# Designing a minibinder for a Vibrio glycosyltransferase 2-like protein

The target is a glycosyltransferase 2-like domain-containing protein from Vibrio.

Target sequence: MKEILDDVVVALFTYNQDKYTKESILSIFNQTVWPRKLMIFDDGSSDCTEDVIKDTLKDKPIGLDVEVEISLKNSGLATQINKLRGKFSQTLIITQHCDDIAVPTRIEEQYRVWKSEQKPTLILSQFDYIDEDSNFVSP

Starting binder sequence: RPRKYLTGDLVVFPVEIDDDDIITFITTNKISDDMYEKLLEAFEFISLLHDPDKIYKMKLIILN

Co-folded model of the target and the binder:
């Protein structure tokens, strides 16, 4: 039913965010189009983040491919990013931090721009700040 | 790190990587300090994905 984009992957990076990780994952489930794969890289969390990931995946939509990699100990974001190196060609890689929430159209909007470009391009989403209850914060 | 709600409004940078290990981002508009911080993070990601054994320099070009 929902369109799956074979040339898009999403990498979600998690570390010690058991309060926020569920909403972040759900914001990817609720996208208007889906990536070929959602990859979740946990950097050796010591709180309940791994349990939150597993519990949230019980509600994974049929048709969305999700891969989870849990590191034994924290090694830093650079090490986690390096796990993507060499795995994808001609692919839009969308990254997200586990304490962020994405608007439902984020993947579709970025994909539309990416498909229109003829050369290597970086695409950044604008953002608003949100507090611990996911309410917007005035500047 | 403040939590962010990622919107559908986009900032687009053509990217060039040259033989002097300079990654150049090109834009037609000034960007906010907050967006510049995201650009620095993206520069690090691109550097690692392109060649983790190299040290890259970042250049930002604003076209008028």
């Amino acid at each position: 039913m929902k369109e799956i984009l074979d040339d898009v992957v999403v990498a979600l990076f998690t570390y010690n965010q058991d309060k926020y990780t569920k909403e972040s994952i759900l914001s990817i489930f609720n996208q208007t189009v889906w990536p070929r794969k959602l990859m979740i890289f946990d950097d050796g969390s010591s709180d309940c983040t791994e349990d939150v990931i597993k519990d949230t995946l019980k509600d994974k939509p049929i048709g969305l491919d999700v891969e989870v990699e849990i590191s034994l100990k924290n090694s830093g974001l650079a090490t986690q990013i390096n796990k993507l190196r060499g795995k994808f060609s001609q692919t839009l890689i969308i990254t997200q931090h586990c304490d962020d929430i994405a608007v439902p159209t984020r993947i579709e909007e970025q994909y539309r721009v990416w498909k229109s470009e003829q050369k290597p391009t970086l695409i950044l989403s604008q953002f608003d700040y949100i507090d611990e209850d996911s309410n917007f914060v005035s500047p | 790190r403040p939590r962010k709600y990622l919107t559908g409004d986009l900032v687009v940078f053509p990217v060039e990587i040259d033989d002097d290990d300079i990654i150049t981002f090109i834009t037609t508009n000034k960007i906010s300090d907050d967006m510049y911080e995201k650009l620095l993070e993206a520069f690090e990601f691109i550097s690692l994905l392109h060649d983790p054994d190299k040290i890259y320099k970042m250049k930002l070009i604003i076209l008028n």

Every structure and change in binding described here is a computational prediction, not an experimental observation.

## 1. Binder positions 1 and 5

The mutations p.Arg1Gly/p.Tyr5Lys give a predicted loss against the starting design, which remains the parent. The binder's Arg1 forms salt bridges with target Asp99 and Asp100 and touches His97, whereas glycine only grazes Asp99. In the binder's first strand, Lys5 still reaches target Ile101, Val103, Ile130 and Phe136, but brings a charge to this hydrophobic patch in place of a ring. Either change could be costly.

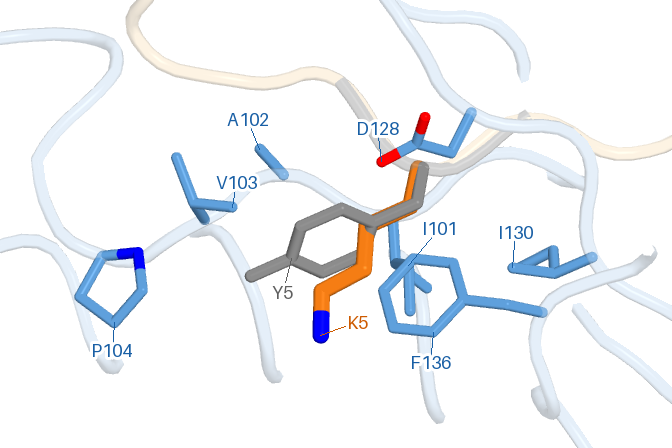
Close-up of p.Tyr5Lys, with the old side chain in gray, the new one in orange, and target residues including Ile101, Val103 and Phe136 in blue. Only one of the repeated predictions is pictured each time, with dashes for its possible hydrogen bonds; the text goes by what most predictions agree on, which may be fewer bonds.

## 2. Binder positions 4, 5 and 42

Combining p.Lys4Met/p.Tyr5Lys/p.Ala42Gly is predicted to be strongly deleterious. Met4 preserves the lysine's contacts, and Lys5 again lies against hydrophobic target residues. In the binder's helix, Gly42 almost loses touch with target Leu122, although binder Ile46 now meets it. Glycine also tends to weaken helices, so the damage may have several sources.

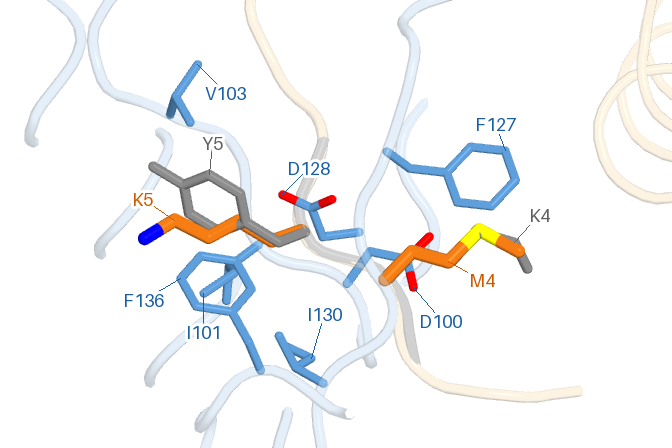
The p.Tyr5Lys and p.Lys4Met sites, with target Asp100, Ile101, Val103, Phe127 and Phe136.

## 3. Binder positions 11, 12 and 38

A large predicted loss follows p.Val11Gln/p.Val12Trp/p.Lys38Phe. In the binder's second strand, Gln11 keeps its backbone bond to target Leu124 but leaves Gln126, while Trp12 extends beyond target Val113 to Thr121 and Ile123. Phe38 adds target Leu124 to its contact with Phe127, and binder Glu41 loses its hydrogen bond to target His97. The bulkier side chains may disturb the fit despite touching more surface.

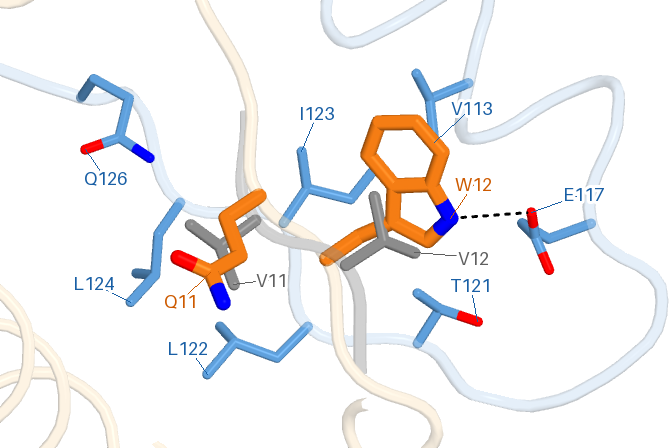
The p.Val12Trp and p.Val11Gln mutations beside target Val113, Thr121, Ile123, Leu124 and Gln126.

## 4. Binder positions 10 and 11

The pair p.Leu10Glu/p.Val11Tyr is predicted to destabilize the complex greatly. Binder Leu10 nestles among target Glu109, Gln110, Val113, Ile123 and Ser125. Glutamate hydrogen bonds to Gln110 and Ser125 but gives up Glu109 and Val113, and the new bonds may not repay the cost of shielding a charge from water. Binder Tyr11 keeps the valine's contacts, though its bulk could also matter.

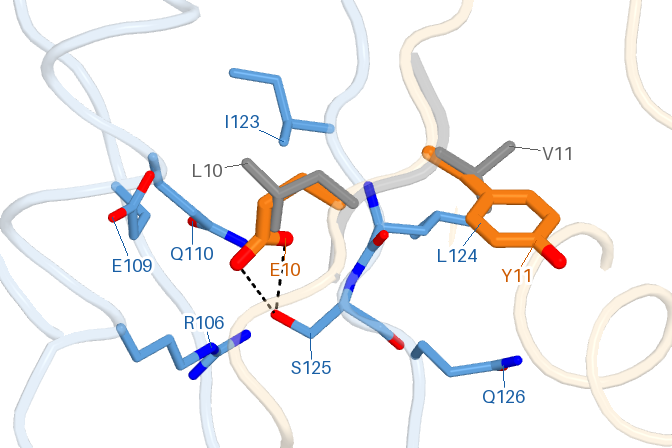
View of p.Leu10Glu and p.Val11Tyr with target Glu109, Gln110, Ile123, Ser125 and Gln126.

## 5. Binder positions 4 and 9

With p.Lys4Leu/p.Asp9Lys there is a predicted gain, and this variant becomes the parent. Binder Leu4 retains the backbone bonds and the contacts with target Phe127 and Tyr129, and also rests against Asp100. Binder Lys9 meets target Gln126 as aspartate did, while Tyr5 loses contact with target Ile130. Leucine plausibly suits the aromatic neighbors, and removing an acid may suit this acidic target, but the effects cannot be separated.

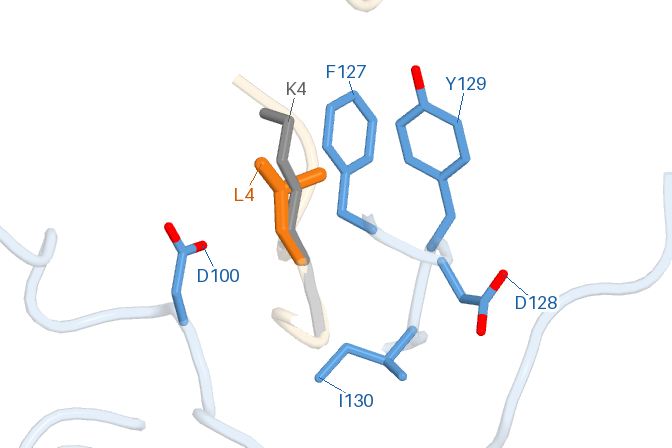
The p.Lys4Leu mutation near target Asp100, Phe127 and Tyr129.

## 6. Binder positions 21 and 32

Introducing p.Asp21Asn/p.Ser32Asp is predicted to be damaging. Neither position, in the third strand and a loop respectively, contacts the target consistently before or after. Binder Leu6 loses target Ala102 and binder Met35 loses target Phe127, so any effect seems indirect.

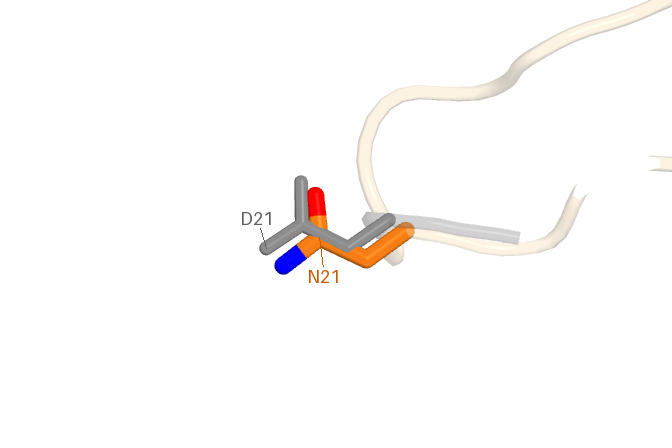
The p.Asp21Asn site, with no target residue near enough to draw.

## 7. Binder positions 5 and 35

For p.Tyr5Lys/p.Met35Ile, the predicted loss is large. Binder Lys5 picks up target Ile130 but no longer leans on Asp128 or Phe136. In the helix, Met35 spans target Leu124, Gln126 and Phe127, whereas the shorter, branched isoleucine reaches only Gln126. Both mutations give up contact with an aromatic ring, a plausible source of the loss.

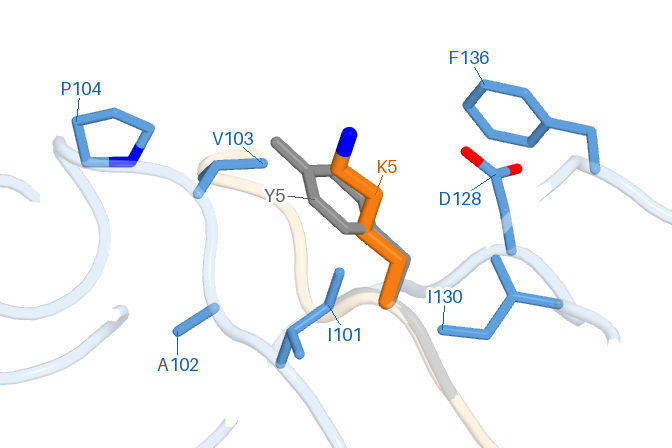
The p.Tyr5Lys mutation among target Ile101, Val103, Asp128, Ile130 and Phe136.

## 8. Binder positions 14 and 21

The mutations p.Pro14Arg/p.Asp21Asn are predicted to be advantageous, and both pass into the new parent. Position 14 only brushes the target around Pro120 with either side chain, and Asn21 makes no lasting contact. Nearby, binder Phe13 gains a backbone hydrogen bond to target Thr121, and binder Val12 reaches target Glu117. Removing proline may let the second strand pair better, and the added positive charge may help. Since p.Asp21Asn also appears in step 6, its effect alone is unknown.

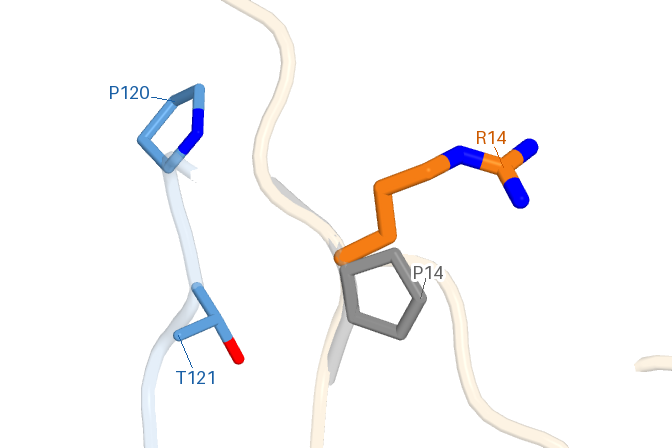
Close-up of p.Pro14Arg beside target Pro120 and Thr121.

## 9. Binder positions 10 and 25

Together, p.Leu10Phe/p.Phe25Glu are predicted to be severely damaging, and the variant cannot be placed reliably on the target. In the parent, Leu10 fits beside target Val113 and Ile123, and Phe25 covers target Leu122. A ring might crowd the first site and a charge might spoil the second, but the new contacts are unknown.

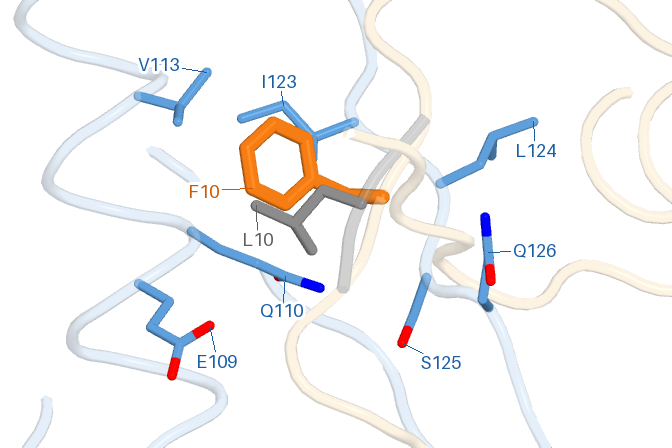
The p.Leu10Phe site with target Glu109, Gln110, Val113 and Ile123, in an uncertain pose.

## 10. Binder positions 4 and 9

Reverting with p.Leu4Lys/p.Lys9Asp is predicted to destabilize the complex. Binder Lys4 keeps its backbone bonds but no longer rests against target Asp100, and Asp9 still meets target Gln126. This mirrors step 5 and supports Leu4 and Lys9 as a pair, without showing which matters more.

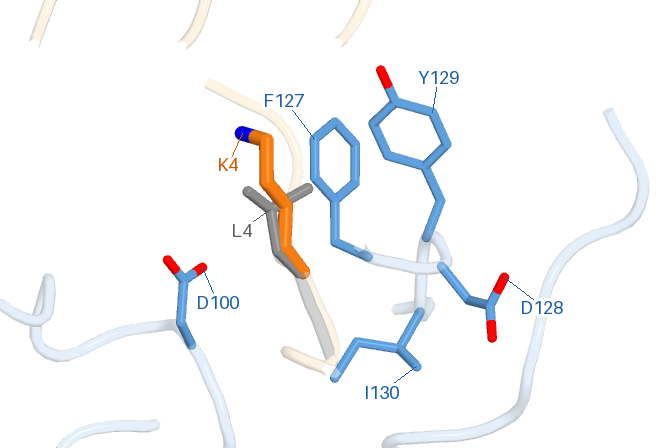
The p.Leu4Lys reversion next to target Asp100, Phe127 and Tyr129.

## 11. Binder positions 13 and 38

The combination p.Phe13Val/p.Lys38Phe brings a large predicted loss. Binder Val13 still touches target Leu122 and Leu124, but loses the backbone bond to Thr121 and presumably covers the leucines less fully. Binder Phe38 contacts target Phe127 just as lysine does. It also occurs in the unfavorable step 3, so it may share the blame.

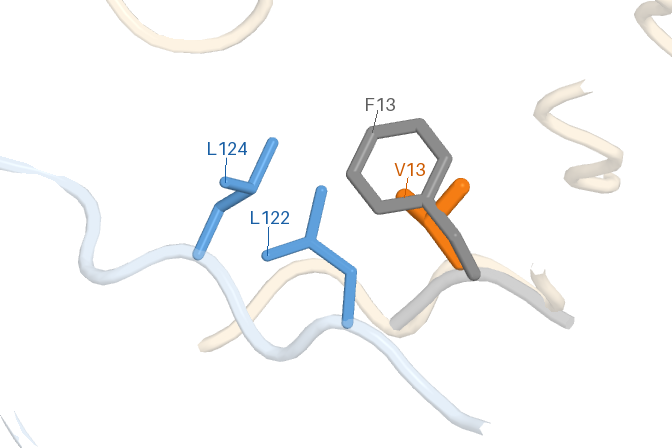
View of p.Phe13Val against target Leu122 and Leu124.

## 12. Binder positions 4, 5 and 9

The triple mutation p.Leu4Ile/p.Tyr5Glu/p.Lys9Asn is predicted to be highly deleterious. Binder Ile4 and Asn9 retain their predecessors' contacts. Glu5, however, puts a negative charge on the target's hydrophobic Ile101, Val103 and Phe136, close to its Asp128. Repulsion and poor solvation are likely contributors, although the other mutations may add to the cost.

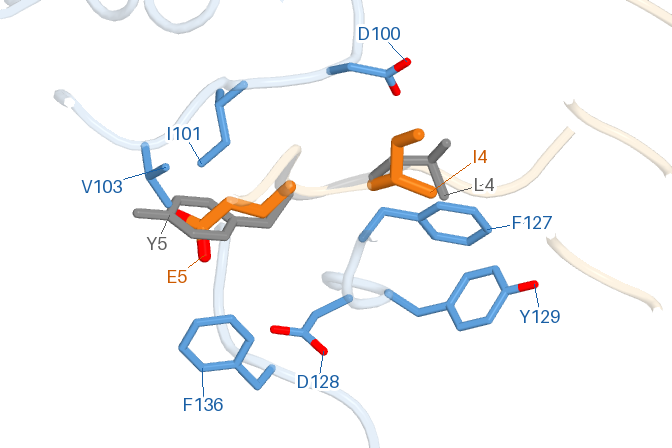
The p.Tyr5Glu and p.Leu4Ile mutations with target Ile101, Val103, Phe127, Asp128 and Phe136.

## 13. Binder positions 3 and 35

A large predicted loss accompanies p.Arg3Tyr/p.Met35Thr. In the binder's N-terminal loop, Arg3 forms a salt bridge with target Glu23 and hydrogen bonds to Ser134 and the backbones of Asp99 and Asp131. Tyrosine gives these up while gaining a hydrogen bond to target Tyr20, and binder Arg1 loses its salt bridge to target Asp100. Binder Thr35 scarcely reaches target Leu124 and Gln126 and leaves Phe127. Both sites probably contribute.

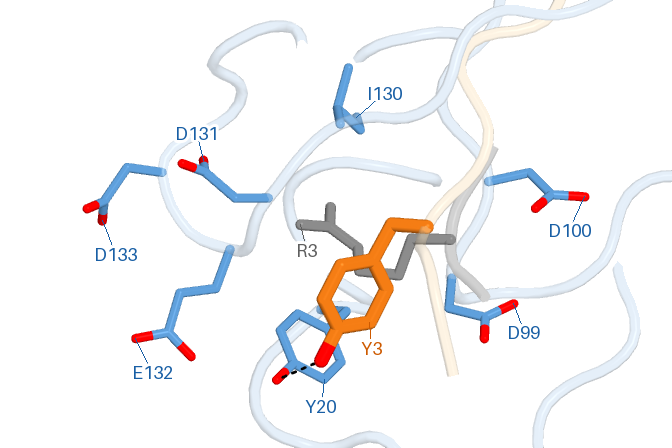
Close-up of p.Arg3Tyr among target Tyr20, Asp99, Ile130, Asp131 and Glu132.

## 14. Binder positions 3 and 6

The pair p.Arg3Leu/p.Leu6Arg is predicted to destabilize the complex severely. Binder Leu3 abandons the arginine's polar network for target Asp100, Phe127 and Tyr129, the site Leu4 occupies in the parent. Binder Arg6 loses the leucine's backbone bonds to target Ile101 and Val103, instead bonding to Gln126 and forming a salt bridge with Asp128. Binder Arg1 also loses its salt bridges. The first strand appears to slip out of register, which a new ion pair does not seem to offset.

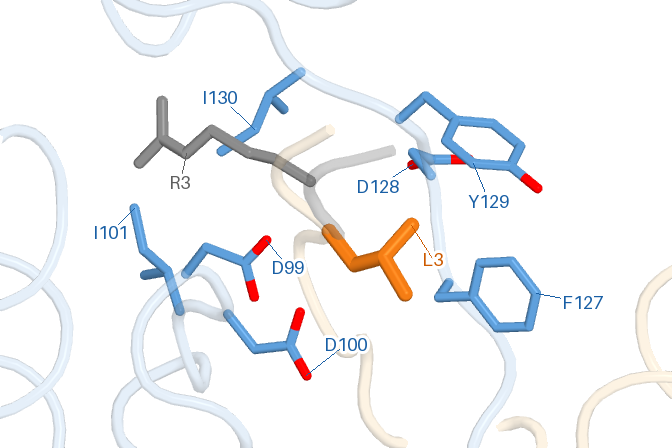
The p.Arg3Leu mutation with target Asp99, Asp100, Ile101, Phe127 and Tyr129.

## 15. Binder positions 34 and 49

In the helix, p.Asp34Met/p.Leu49Phe is predicted to be deleterious. Binder Met34 stays against target Phe127 and Tyr129 but loses the aspartate's hydrogen bond to Tyr129. Binder Phe49 keeps target Ile81, Leu84 and Arg85, adding Ile93 and a backbone bond to Arg85. The lost hydrogen bond, or strain from the larger ring, may outweigh these additions.

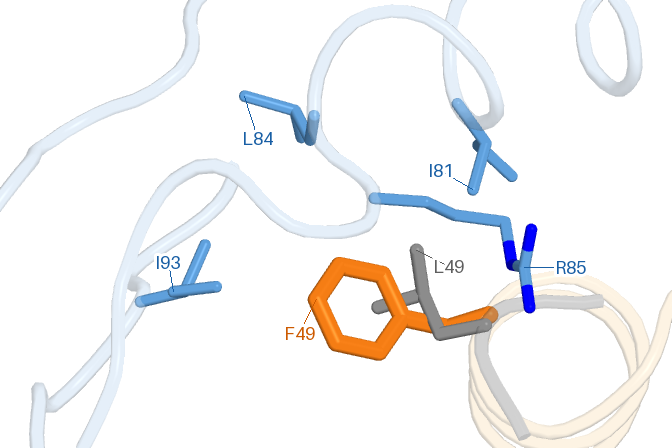
View of p.Leu49Phe beside target Ile81, Leu84, Arg85 and Ile93.

## 16. Binder positions 29, 47 and 62

The set p.Asn29Gln/p.Ser47Ala/p.Ile62Thr is predicted to be beneficial and becomes the parent. These positions lie in a loop, the helix and the fourth strand, and none holds a steady target contact before or after. Alanine generally favors helices, but the contacts do not explain the result.

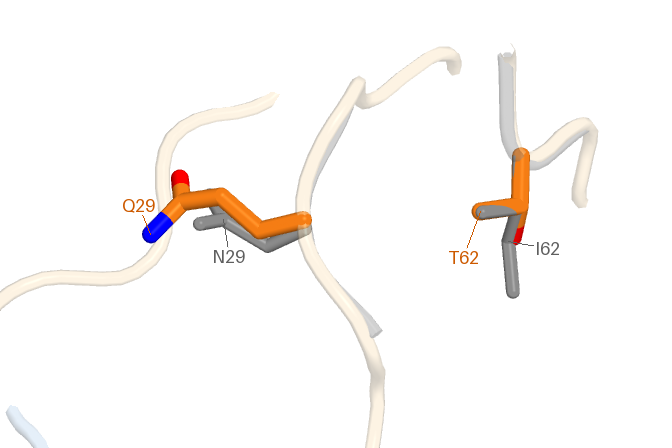
The p.Asn29Gln and p.Ile62Thr sites, with no target residue close enough to show.

## 17. Binder positions 3 and 45

With p.Arg3Asp/p.Phe45Leu the predicted loss is large, and no trustworthy binding pose emerges. In the parent's arrangement, Asp3 would bring a negative charge to the site where arginine pairs with target Glu23. Leu45 would replace a ring lying against target Leu77, Ile81 and Thr95. Either could undermine binding in the model.

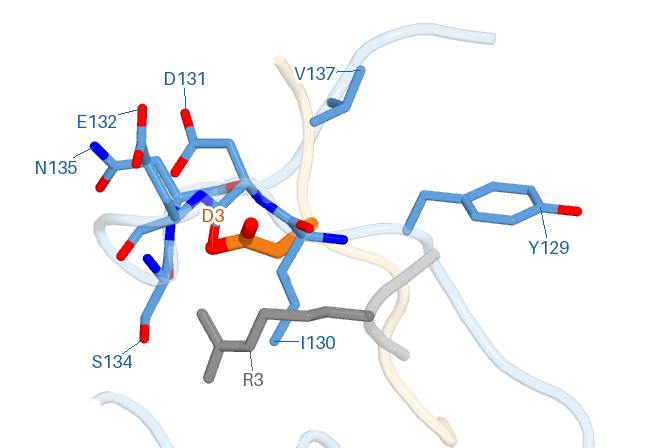
The p.Arg3Asp variant laid onto the parent's pose, near target Ile130, Asp131, Glu132 and Ser134.

## The best design

The best design comes from step 16 and carries p.Lys4Leu/p.Asp9Lys/p.Pro14Arg/p.Asp21Asn/p.Asn29Gln/p.Ser47Ala/p.Ile62Thr. It shows a large predicted gain over the start, and its interface is modelled with confidence.

Final binder sequence: RPRLYLTGKLVVFRVEIDDDNIITFITTQKISDDMYEKLLEAFEFIALLHDPDKIYKMKLITLN

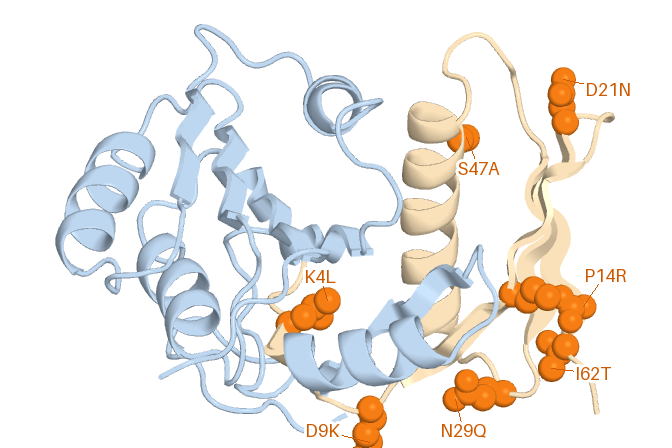
The final complex, with the target in pale blue, the binder in pale orange, and side chains that differ from the start as orange spheres.

## What the target wants from a binder

The predictions favor a binder whose first two strands pair backbone to backbone with the target, around Ile101 to Val103 and Pro120 to Ile130. Because every step combines mutations, preferences at single positions remain inferences.

At the binder's N-terminus, the predictions favor Arg1 and Arg3, facing target Asp99, Asp100 and Glu23. The strands do best with hydrophobic side chains of matching size: Leu4 beside target Phe127 and Tyr129, Tyr5 on Ile101, Val103 and Phe136, Leu6 near Ala102, Leu10 against Val113 and Ile123, and Phe13 over Leu122 and Leu124. Valines at binder positions 11 and 12 and Phe25 are also worth keeping, as are Lys9 and Arg14 at the margins.

In the binder's helix, the favored residues are Asp34 to hydrogen bond with target Tyr129, a long Met35 to span target Leu124 to Phe127, Ala42 against target Leu122, and Phe45 and Leu49 around target Ile81.

The predictions disfavor variants that replace the N-terminal arginines, put charges at binder positions 5, 6, 10 or 25, shorten positions 13 or 35, or add bulky rings at 10, 11, 12, 38 or 49. Preserving strand register and fit appears to matter more than adding contacts.